# Nanobody variants against a thioredoxin

The target is thioredoxin from Candidatus Saccharibacteria bacterium.

Target sequence: MKLVILYRPLSEHGSKTEEFMREYRRIYPESKIEVIEIDTREGMAMASLYDVVQYPAILALRTDGSVADIWQGDNFPLMQEVLATTRT

Starting nanobody, numbered sequentially along the chain: QVQLVESGGGSVQPGESLRLSCQASGRDFSLFIMAWYRQAPGKQRELVARINTSGITQYGDSAWGRFTISRDNTRNTVYLQMTSLNVEDTAVYYCNGVRPLSSGSSRIADYWGRGTQVTVSS

The predicted pose of the binder on its target:
Amino acid sequence: MKLVILYRPLSEHGSKTEEFMREYRRIYPESKIEVIEIDTREGMAMASLYDVVQYPAILALRTDGSVADIWQGDNFPLMQEVLATTRT
Amino acid sequence: QVQLVESGGGSVQPGESLRLSCQASGRDFSLFIMAWYRQAPGKQRELVARINTSGITQYGDSAWGRFTISRDNTRNTVYLQMTSLNVEDTAVYYCNGVRPLSSGSSRIADYWGRGTQVTVSS
């Protein structure tokens, strides 16, 4: 399982997103987190591919690349919801 | 609830072509990100192709240059046109549909077909 996180670091959501990432890595030290700034070519391409229209966005991808879950928007998911998805 | 039904699988010789279809039953097909995955015996399932709601595509490494995904929202159908098939393309091909929900803590709607067998042998 891999997390892909799309956000704008110097935005009103930036520190909250970074705090979430720190907490997730603390619980799963060997986790695979891909962090993508949305205002880059890679960020815009990823957002377009998965129809992401709100930020921050968190994608939980299985090893085959299939989508396990997507969270987007100001209502940041609870760590418990993300962990339940990423544990398997 | 959405059901996905694949068709068009079969046995072909190397170098030949096949077109797979996936028919969706249910509402809001135009809102789904659609994909084809495949699983060969003894291997992990892998992405073959994905097409989003606006027609933007992504292809897995195994499909590079040989396969084309397309969709027809008026027929609730996604297609996989496969050309230049070789024995490594032998697998069960699965249709997948995902509808992202718009809230920050919402889950997605994630649907899979039963698969269609593609066999390439000489």

All structures and effects on binding described here are computed predictions, not measurements.

## 1. N52Y

Problem: With the starting design as the baseline, what does N52Y in CDR2 do?

Solution: The variant ranks far worse. The binder's Asn52 hydrogen-bonds to the backbone of target Ser48 and to target Asp51, against which it also rests. With tyrosine, no reliable binding pose emerges. The large ring probably cannot fit where the small amide makes these bonds.

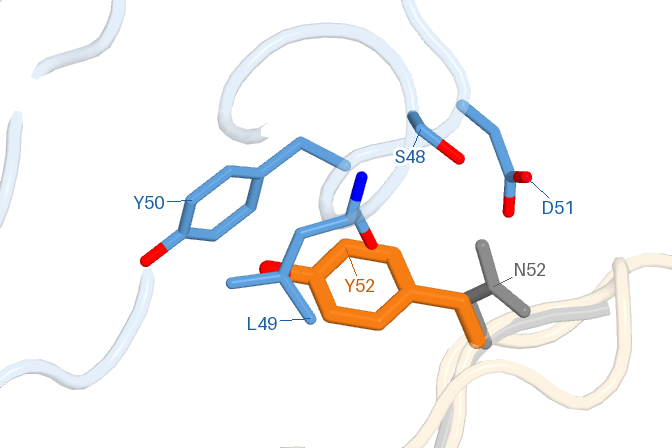
N52Y overlaid on the baseline pose near target Ser48, Leu49, Tyr50 and Asp51, with the old side chain gray, the new one orange and target residues blue. These views use one predicted model apiece and draw its polar contacts as dashes; only those that persist from model to model count as bonds in the text.

## 2. L101E + S103I + D110N

Problem: How does L101E + S103I + D110N, all in CDR3, compare with the baseline?

Solution: It ranks about the same and is not kept. Glu101 loses leucine's faint contact with target Gln72, and position 103 holds no lasting contact with either side chain. Neutral Asn110 gives up aspartate's salt bridge to target Arg62 but hydrogen-bonds to the backbone of target Val67. The binder's Arg107 also gains a salt bridge to target Glu81, so gains and losses may cancel.

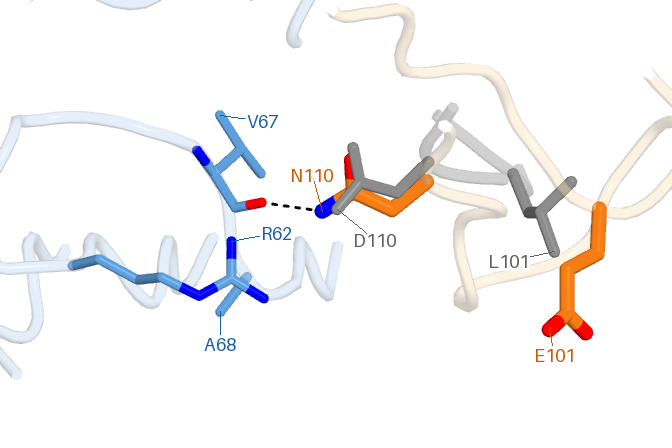
D110N and L101E with target Arg62, Val67 and Ala68.

## 3. N52I + Q58L + D110F

Problem: What happens with N52I + Q58L + D110F, which makes CDR2 and CDR3 more hydrophobic?

Solution: The calculation strongly disfavors it and finds no dependable pose. Isoleucine cannot make Asn52's side-chain hydrogen bonds, and phenylalanine cannot replace Asp110's salt bridge to target Arg62. The replaced Gln58 lies against target Leu49. Any of these mutations could contribute.

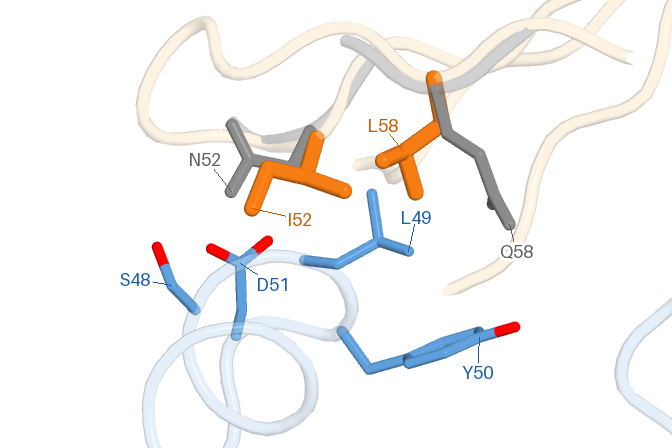
N52I and Q58L overlaid on the baseline pose near target Ser48, Leu49, Tyr50 and Asp51.

## 4. I33S + T53S + G104S

Problem: What does I33S + T53S + G104S, placing a serine in each CDR, do?

Solution: The ranking hardly moves, and the baseline stays. Ile33 rests on target Tyr50, whereas the smaller Ser33 only grazes target Leu49 and Asp51. Ser53 loses threonine's packing against target Asp51 but retains the backbone and side-chain hydrogen bonds, which may matter more. Position 104 still has no stable contact, and the binder's Asn52 gains packing against target Leu49.

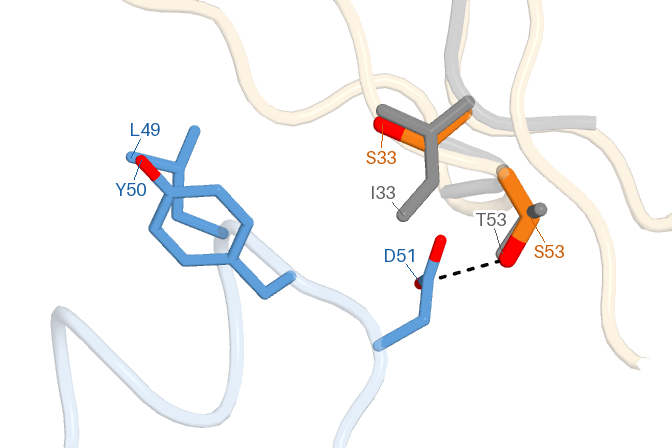
T53S and I33S with target Leu49, Tyr50 and Asp51.

## 5. R50N + S103T + G104S

Problem: How does R50N + S103T + G104S, spanning CDR2 and CDR3, fare?

Solution: It is expected to be a much weaker binder, and its placement is uncertain. The binder's long Arg50 lies against target Tyr50 and hydrogen-bonds to the backbone of target Gly65, a span asparagine probably cannot cover. Positions 103 and 104 make no lasting contact in the baseline and tolerate mutation in earlier variants. R50N is thus the likeliest cause, though it is not tested alone.

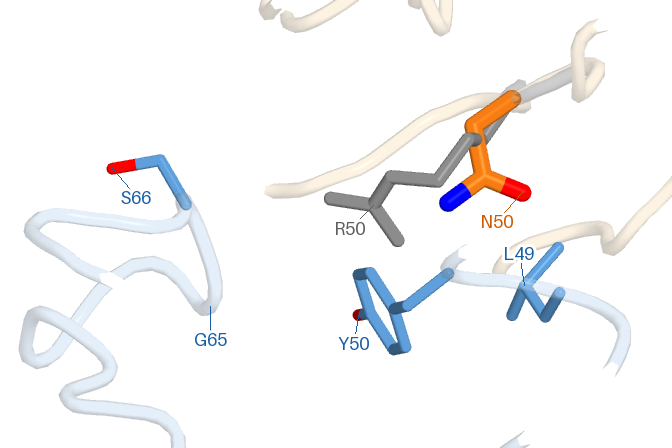
R50N with target Leu49, Tyr50, Gly65 and Ser66.

## 6. N52L

Problem: What is the effect of N52L, a hydrophobic replacement of similar size in CDR2?

Solution: This variant ranks far below the baseline and has no trustworthy pose. Leucine resembles asparagine in shape but cannot make its hydrogen bonds to target Ser48 and Asp51. Excess bulk alone therefore seems insufficient to explain this position's sensitivity, and polarity appears to matter too.

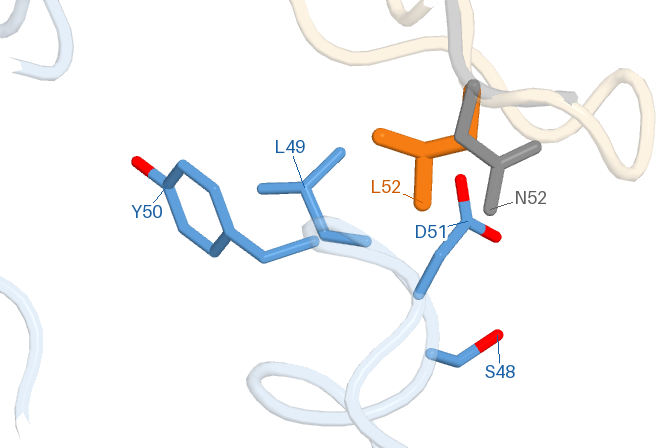
N52L overlaid on the baseline pose near target Ser48, Leu49, Tyr50 and Asp51.

## 7. N52H + I56M

Problem: Where does N52H + I56M, both in CDR2, rank?

Solution: It ranks far worse, without a well-defined pose. Histidine can form hydrogen bonds, but its ring is larger than Asn52's amide and positions its polar atoms differently. The binder's Ile56 only brushes target Ser48 and Leu49, so suspicion falls mainly on N52H, although methionine's effect cannot be separated.

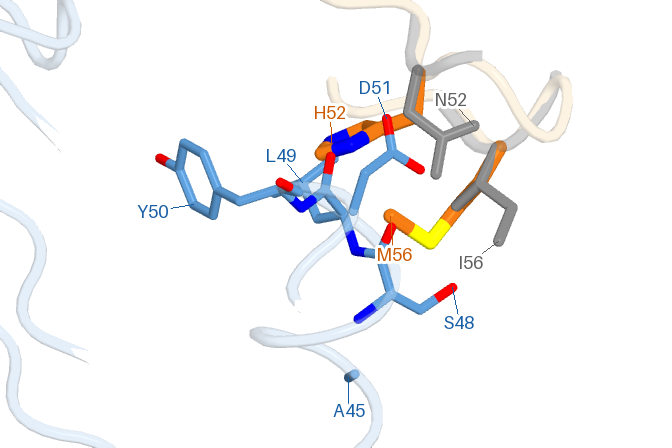
N52H and I56M overlaid on the baseline pose near target Ala45, Ser48, Leu49, Tyr50 and Asp51.

## 8. L101I

Problem: What does L101I, a swap between isomers in CDR3, change?

Solution: The calculation has no clear preference, so leucine stays. Leu101 grazes target Gln72, and Ile101 is similarly marginal beside target Ile70 and Gln72. The binder's Asn52 picks up packing against target Leu49, with no evident benefit. Position 101 seems too peripheral for branching to matter.

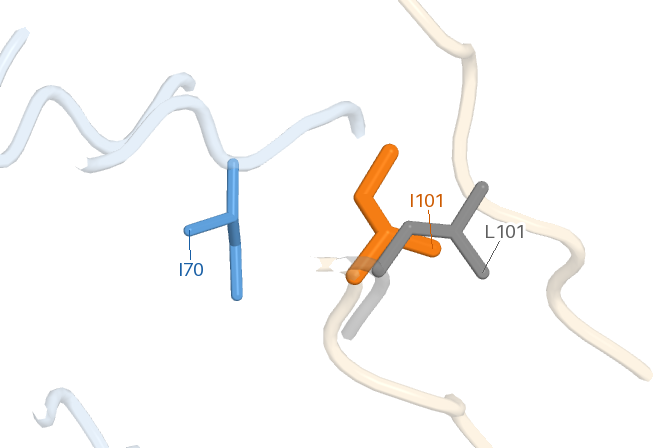
L101I with target Ile70.

## 9. N52V + Q58R + S105Y

Problem: How does N52V + Q58R + S105Y, in CDR2 and CDR3, compare?

Solution: A much weaker binder is expected, and no convincing pose forms. Valine removes Asn52's hydrogen-bonding amide, arginine adds charge where Gln58 meets target Leu49, and tyrosine adds bulk where Ser105 skims target Trp71 and Glu81. Losing Asn52 could suffice, so the variant says little about the other mutations.

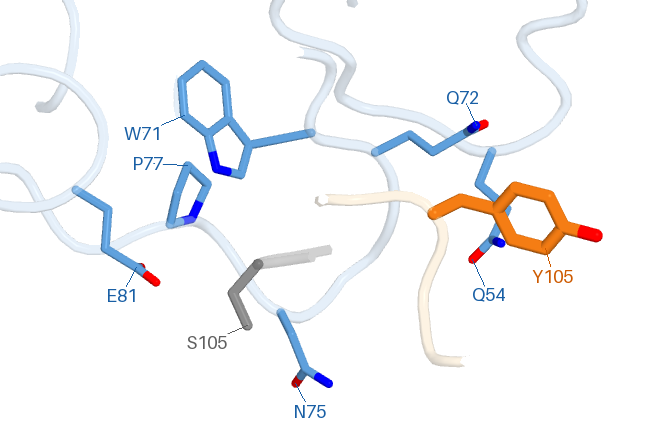
S105Y overlaid on the baseline pose near target Gln54, Trp71, Gln72, Asn75, Pro77 and Glu81.

## 10. N52D + Q58E + D110G

Problem: What follows from N52D + Q58E + D110G, with new acids in CDR2 and a glycine in CDR3?

Solution: The variant is heavily disfavored by the calculation, and its pose is unresolved. Aspartate matches Asn52 in size, but it cannot donate a side-chain hydrogen bond and would probably repel target Asp51. Glu58 brings charge to the contact with target Leu49, while Gly110 cannot form the salt bridge to target Arg62. These effects cannot be told apart.

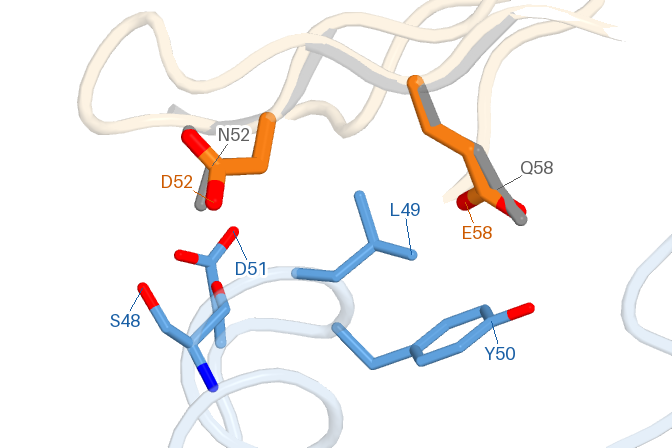
N52D and Q58E overlaid on the baseline pose near target Ser48, Leu49, Tyr50 and Asp51.

## 11. P100H

Problem: What does P100H in CDR3 do?

Solution: It ranks far better and becomes the baseline. Pro100 makes only glancing contact with target Tyr50, Ile70 and Gln72. His100 hydrogen-bonds to the target backbone at Tyr50 and Asp51 and to target Gln72, and it packs against target Asp51 and Ile70. A ring that both donates and accepts hydrogen bonds seems well suited to bridging the target's Asp51 loop and neighboring strand.

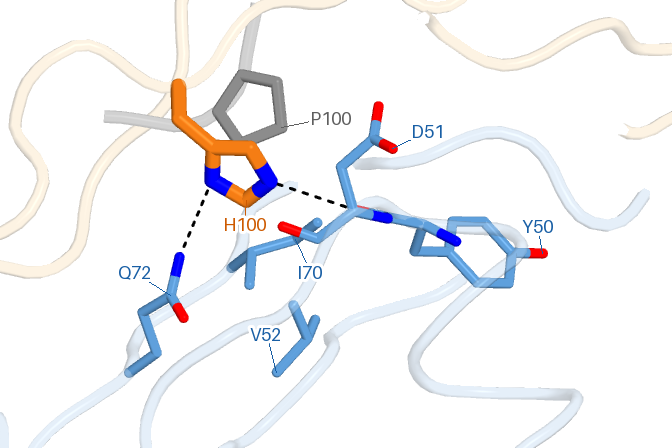
P100H with target Tyr50, Asp51, Val52, Ile70 and Gln72.

## 12. V98Y

Problem: With His100 in place, how does V98Y in CDR3 fare?

Solution: It ranks level with the baseline and is not adopted. Tyr98 keeps valine's contact with target Val67, extends to target Ile70 and hydrogen-bonds to the backbone of target Tyr50. The binder's Ile108 gains a backbone hydrogen bond to target Asp69, but its Ile33 loses packing against target Tyr50. That loss may offset the gains.

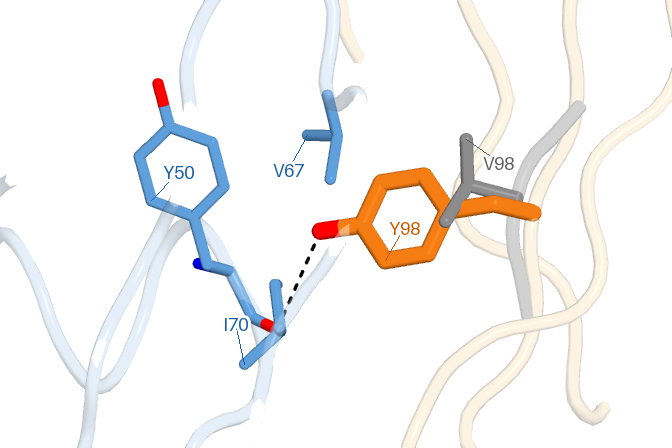
V98Y with target Tyr50, Val67 and Ile70.

## 13. R107Y + D110E

Problem: What is the effect of R107Y + D110E, both in CDR3?

Solution: This variant is expected to be a stronger binder and becomes the baseline. Position 107 trades arginine's salt bridge to target Asp69 for aromatic packing against target Trp71. In the His100 background, Asp110 only grazes target Arg62 and Val67, whereas Glu110 forms a salt bridge to Arg62, plausibly through its longer reach. Either mutation, or both, could supply the gain.

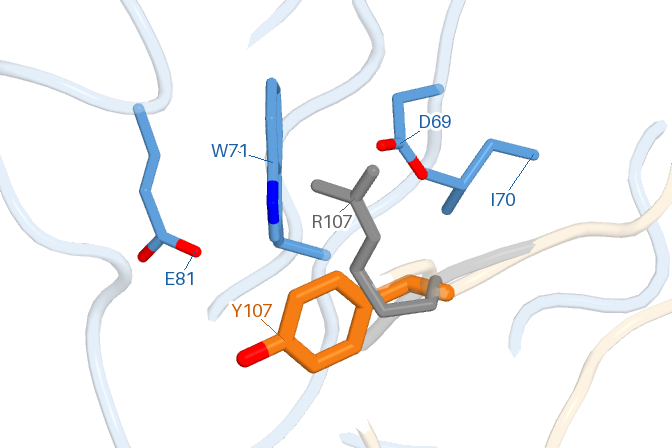
R107Y with target Asp69, Ile70, Trp71 and Glu81.

## 14. I56V

Problem: What does I56V, which shortens a CDR2 side chain, do?

Solution: Its rank is essentially unchanged, and isoleucine stays. Either side chain makes only slight contact with target Ser48 and Leu49, so there is probably little to lose by removing a methyl group.

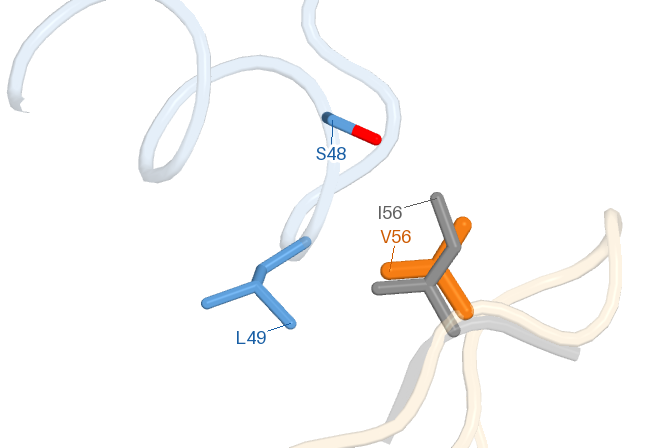
I56V with target Ser48 and Leu49.

## 15. I56L

Problem: How does I56L, which moves the branch point of that side chain, compare?

Solution: The calculation favors neither design, so the baseline stands. Leu56 settles against target Ser48 and Leu49, which isoleucine only brushes. The contacts do not explain why this closer fit brings no gain.

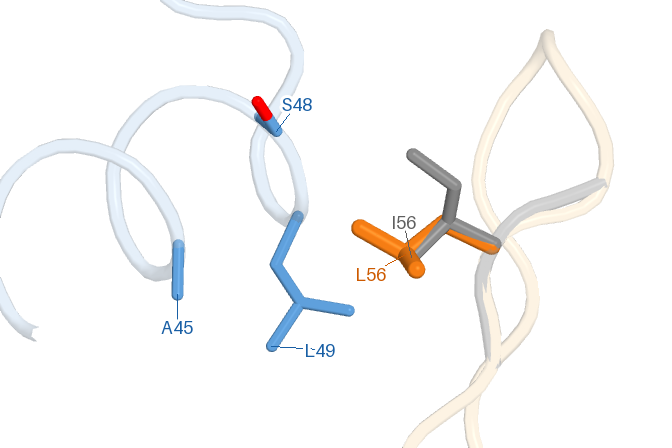
I56L with target Ala45, Ser48 and Leu49.

## 16. I33S + V98Y + Y107R

Problem: What happens with I33S + V98Y + Y107R, in CDR1 and CDR3?

Solution: The combination ranks better and is kept. Ser33 gives up isoleucine's packing against target Tyr50 and Asp51, only grazing the latter. Tyr98 again adds contact with target Ile70 and a hydrogen bond to the target Tyr50 backbone, while retaining target Val67. Arg107 packs against target Trp71, as tyrosine does, and adds a backbone hydrogen bond to target Asp69.

Elsewhere, the binder's Asn52 gains a hydrogen bond to the target Leu49 backbone. Its Ser105 forms a backbone hydrogen bond to target Trp71 and packs against target Glu81. Since V98Y alone makes no clear difference in the earlier background, one possibility is that the smaller Ser33 leaves room for its ring. No mutation is isolated here, however.

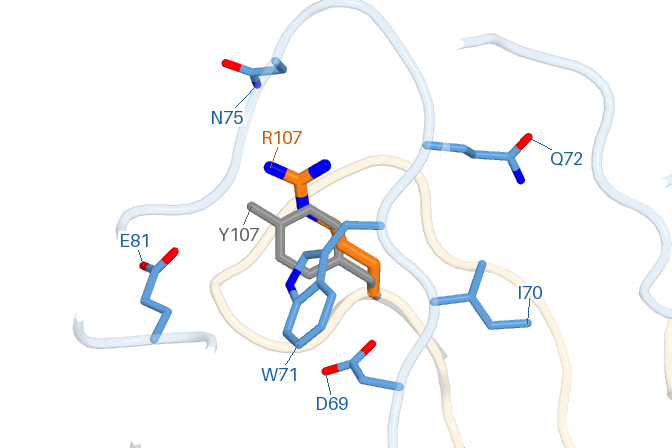
Y107R with target Asp69, Ile70, Trp71, Gln72, Asn75 and Glu81.

## The final design

Variant 16 is the best overall. It carries I33S + V98Y + P100H + D110E, with position 107 back to arginine, and it ranks far better than the start, with a confidently predicted interface.

Final sequence: QVQLVESGGGSVQPGESLRLSCQASGRDFSLFSMAWYRQAPGKQRELVARINTSGITQYGDSAWGRFTISRDNTRNTVYLQMTSLNVEDTAVYYCNGYRHLSSGSSRIAEYWGRGTQVTVSS

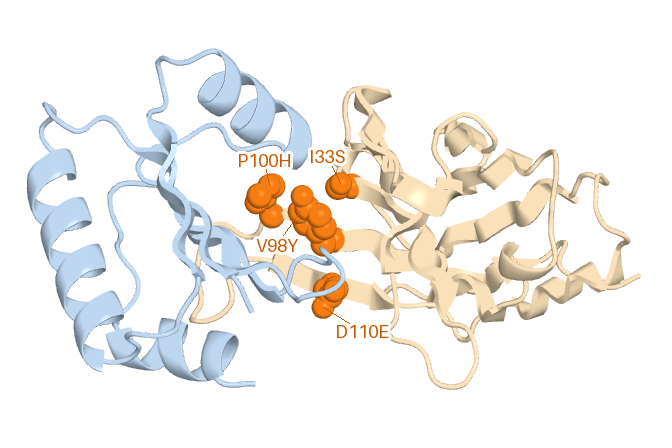
The whole final complex, with the target pale blue, the binder pale orange and side chains that differ from the start as orange spheres.

## What this target wants from a binder

Along target residues Ser48 to Asp51, the predictions favor precisely placed hydrogen bonds. The binder's Asn52 provides a small, neutral amide, and every variant replacing it ranks far worse. Position 53 suits a small hydroxyl side chain, and the long Arg50 appears worth keeping to span target Tyr50 and Gly65.

Between that stretch and the target strand around Ile70, the predictions favor polar rings. His100 gives the only large gain traceable to one mutation, while Tyr98 is favored only in a combination that includes Ser33. The binder's Arg107 and hydrophobic Ile108 line the strand through packing and backbone hydrogen bonds.

At the target loop from Arg62 to Ser66, the best-ranked design pairs Glu110 with target Arg62 and framework Arg45 with target Asp64, although Arg45 also lies near the like-charged Arg62. Aromatic framework residues Tyr37 and Trp112 rest on target Ser66. These framework positions are never varied, so their importance is untested.

The predictions argue against bulky, hydrophobic or acidic replacements for Asn52 and, less certainly, against shortening Arg50. They show little reward for the changes tried at binder positions 56, 101, 103 and 104.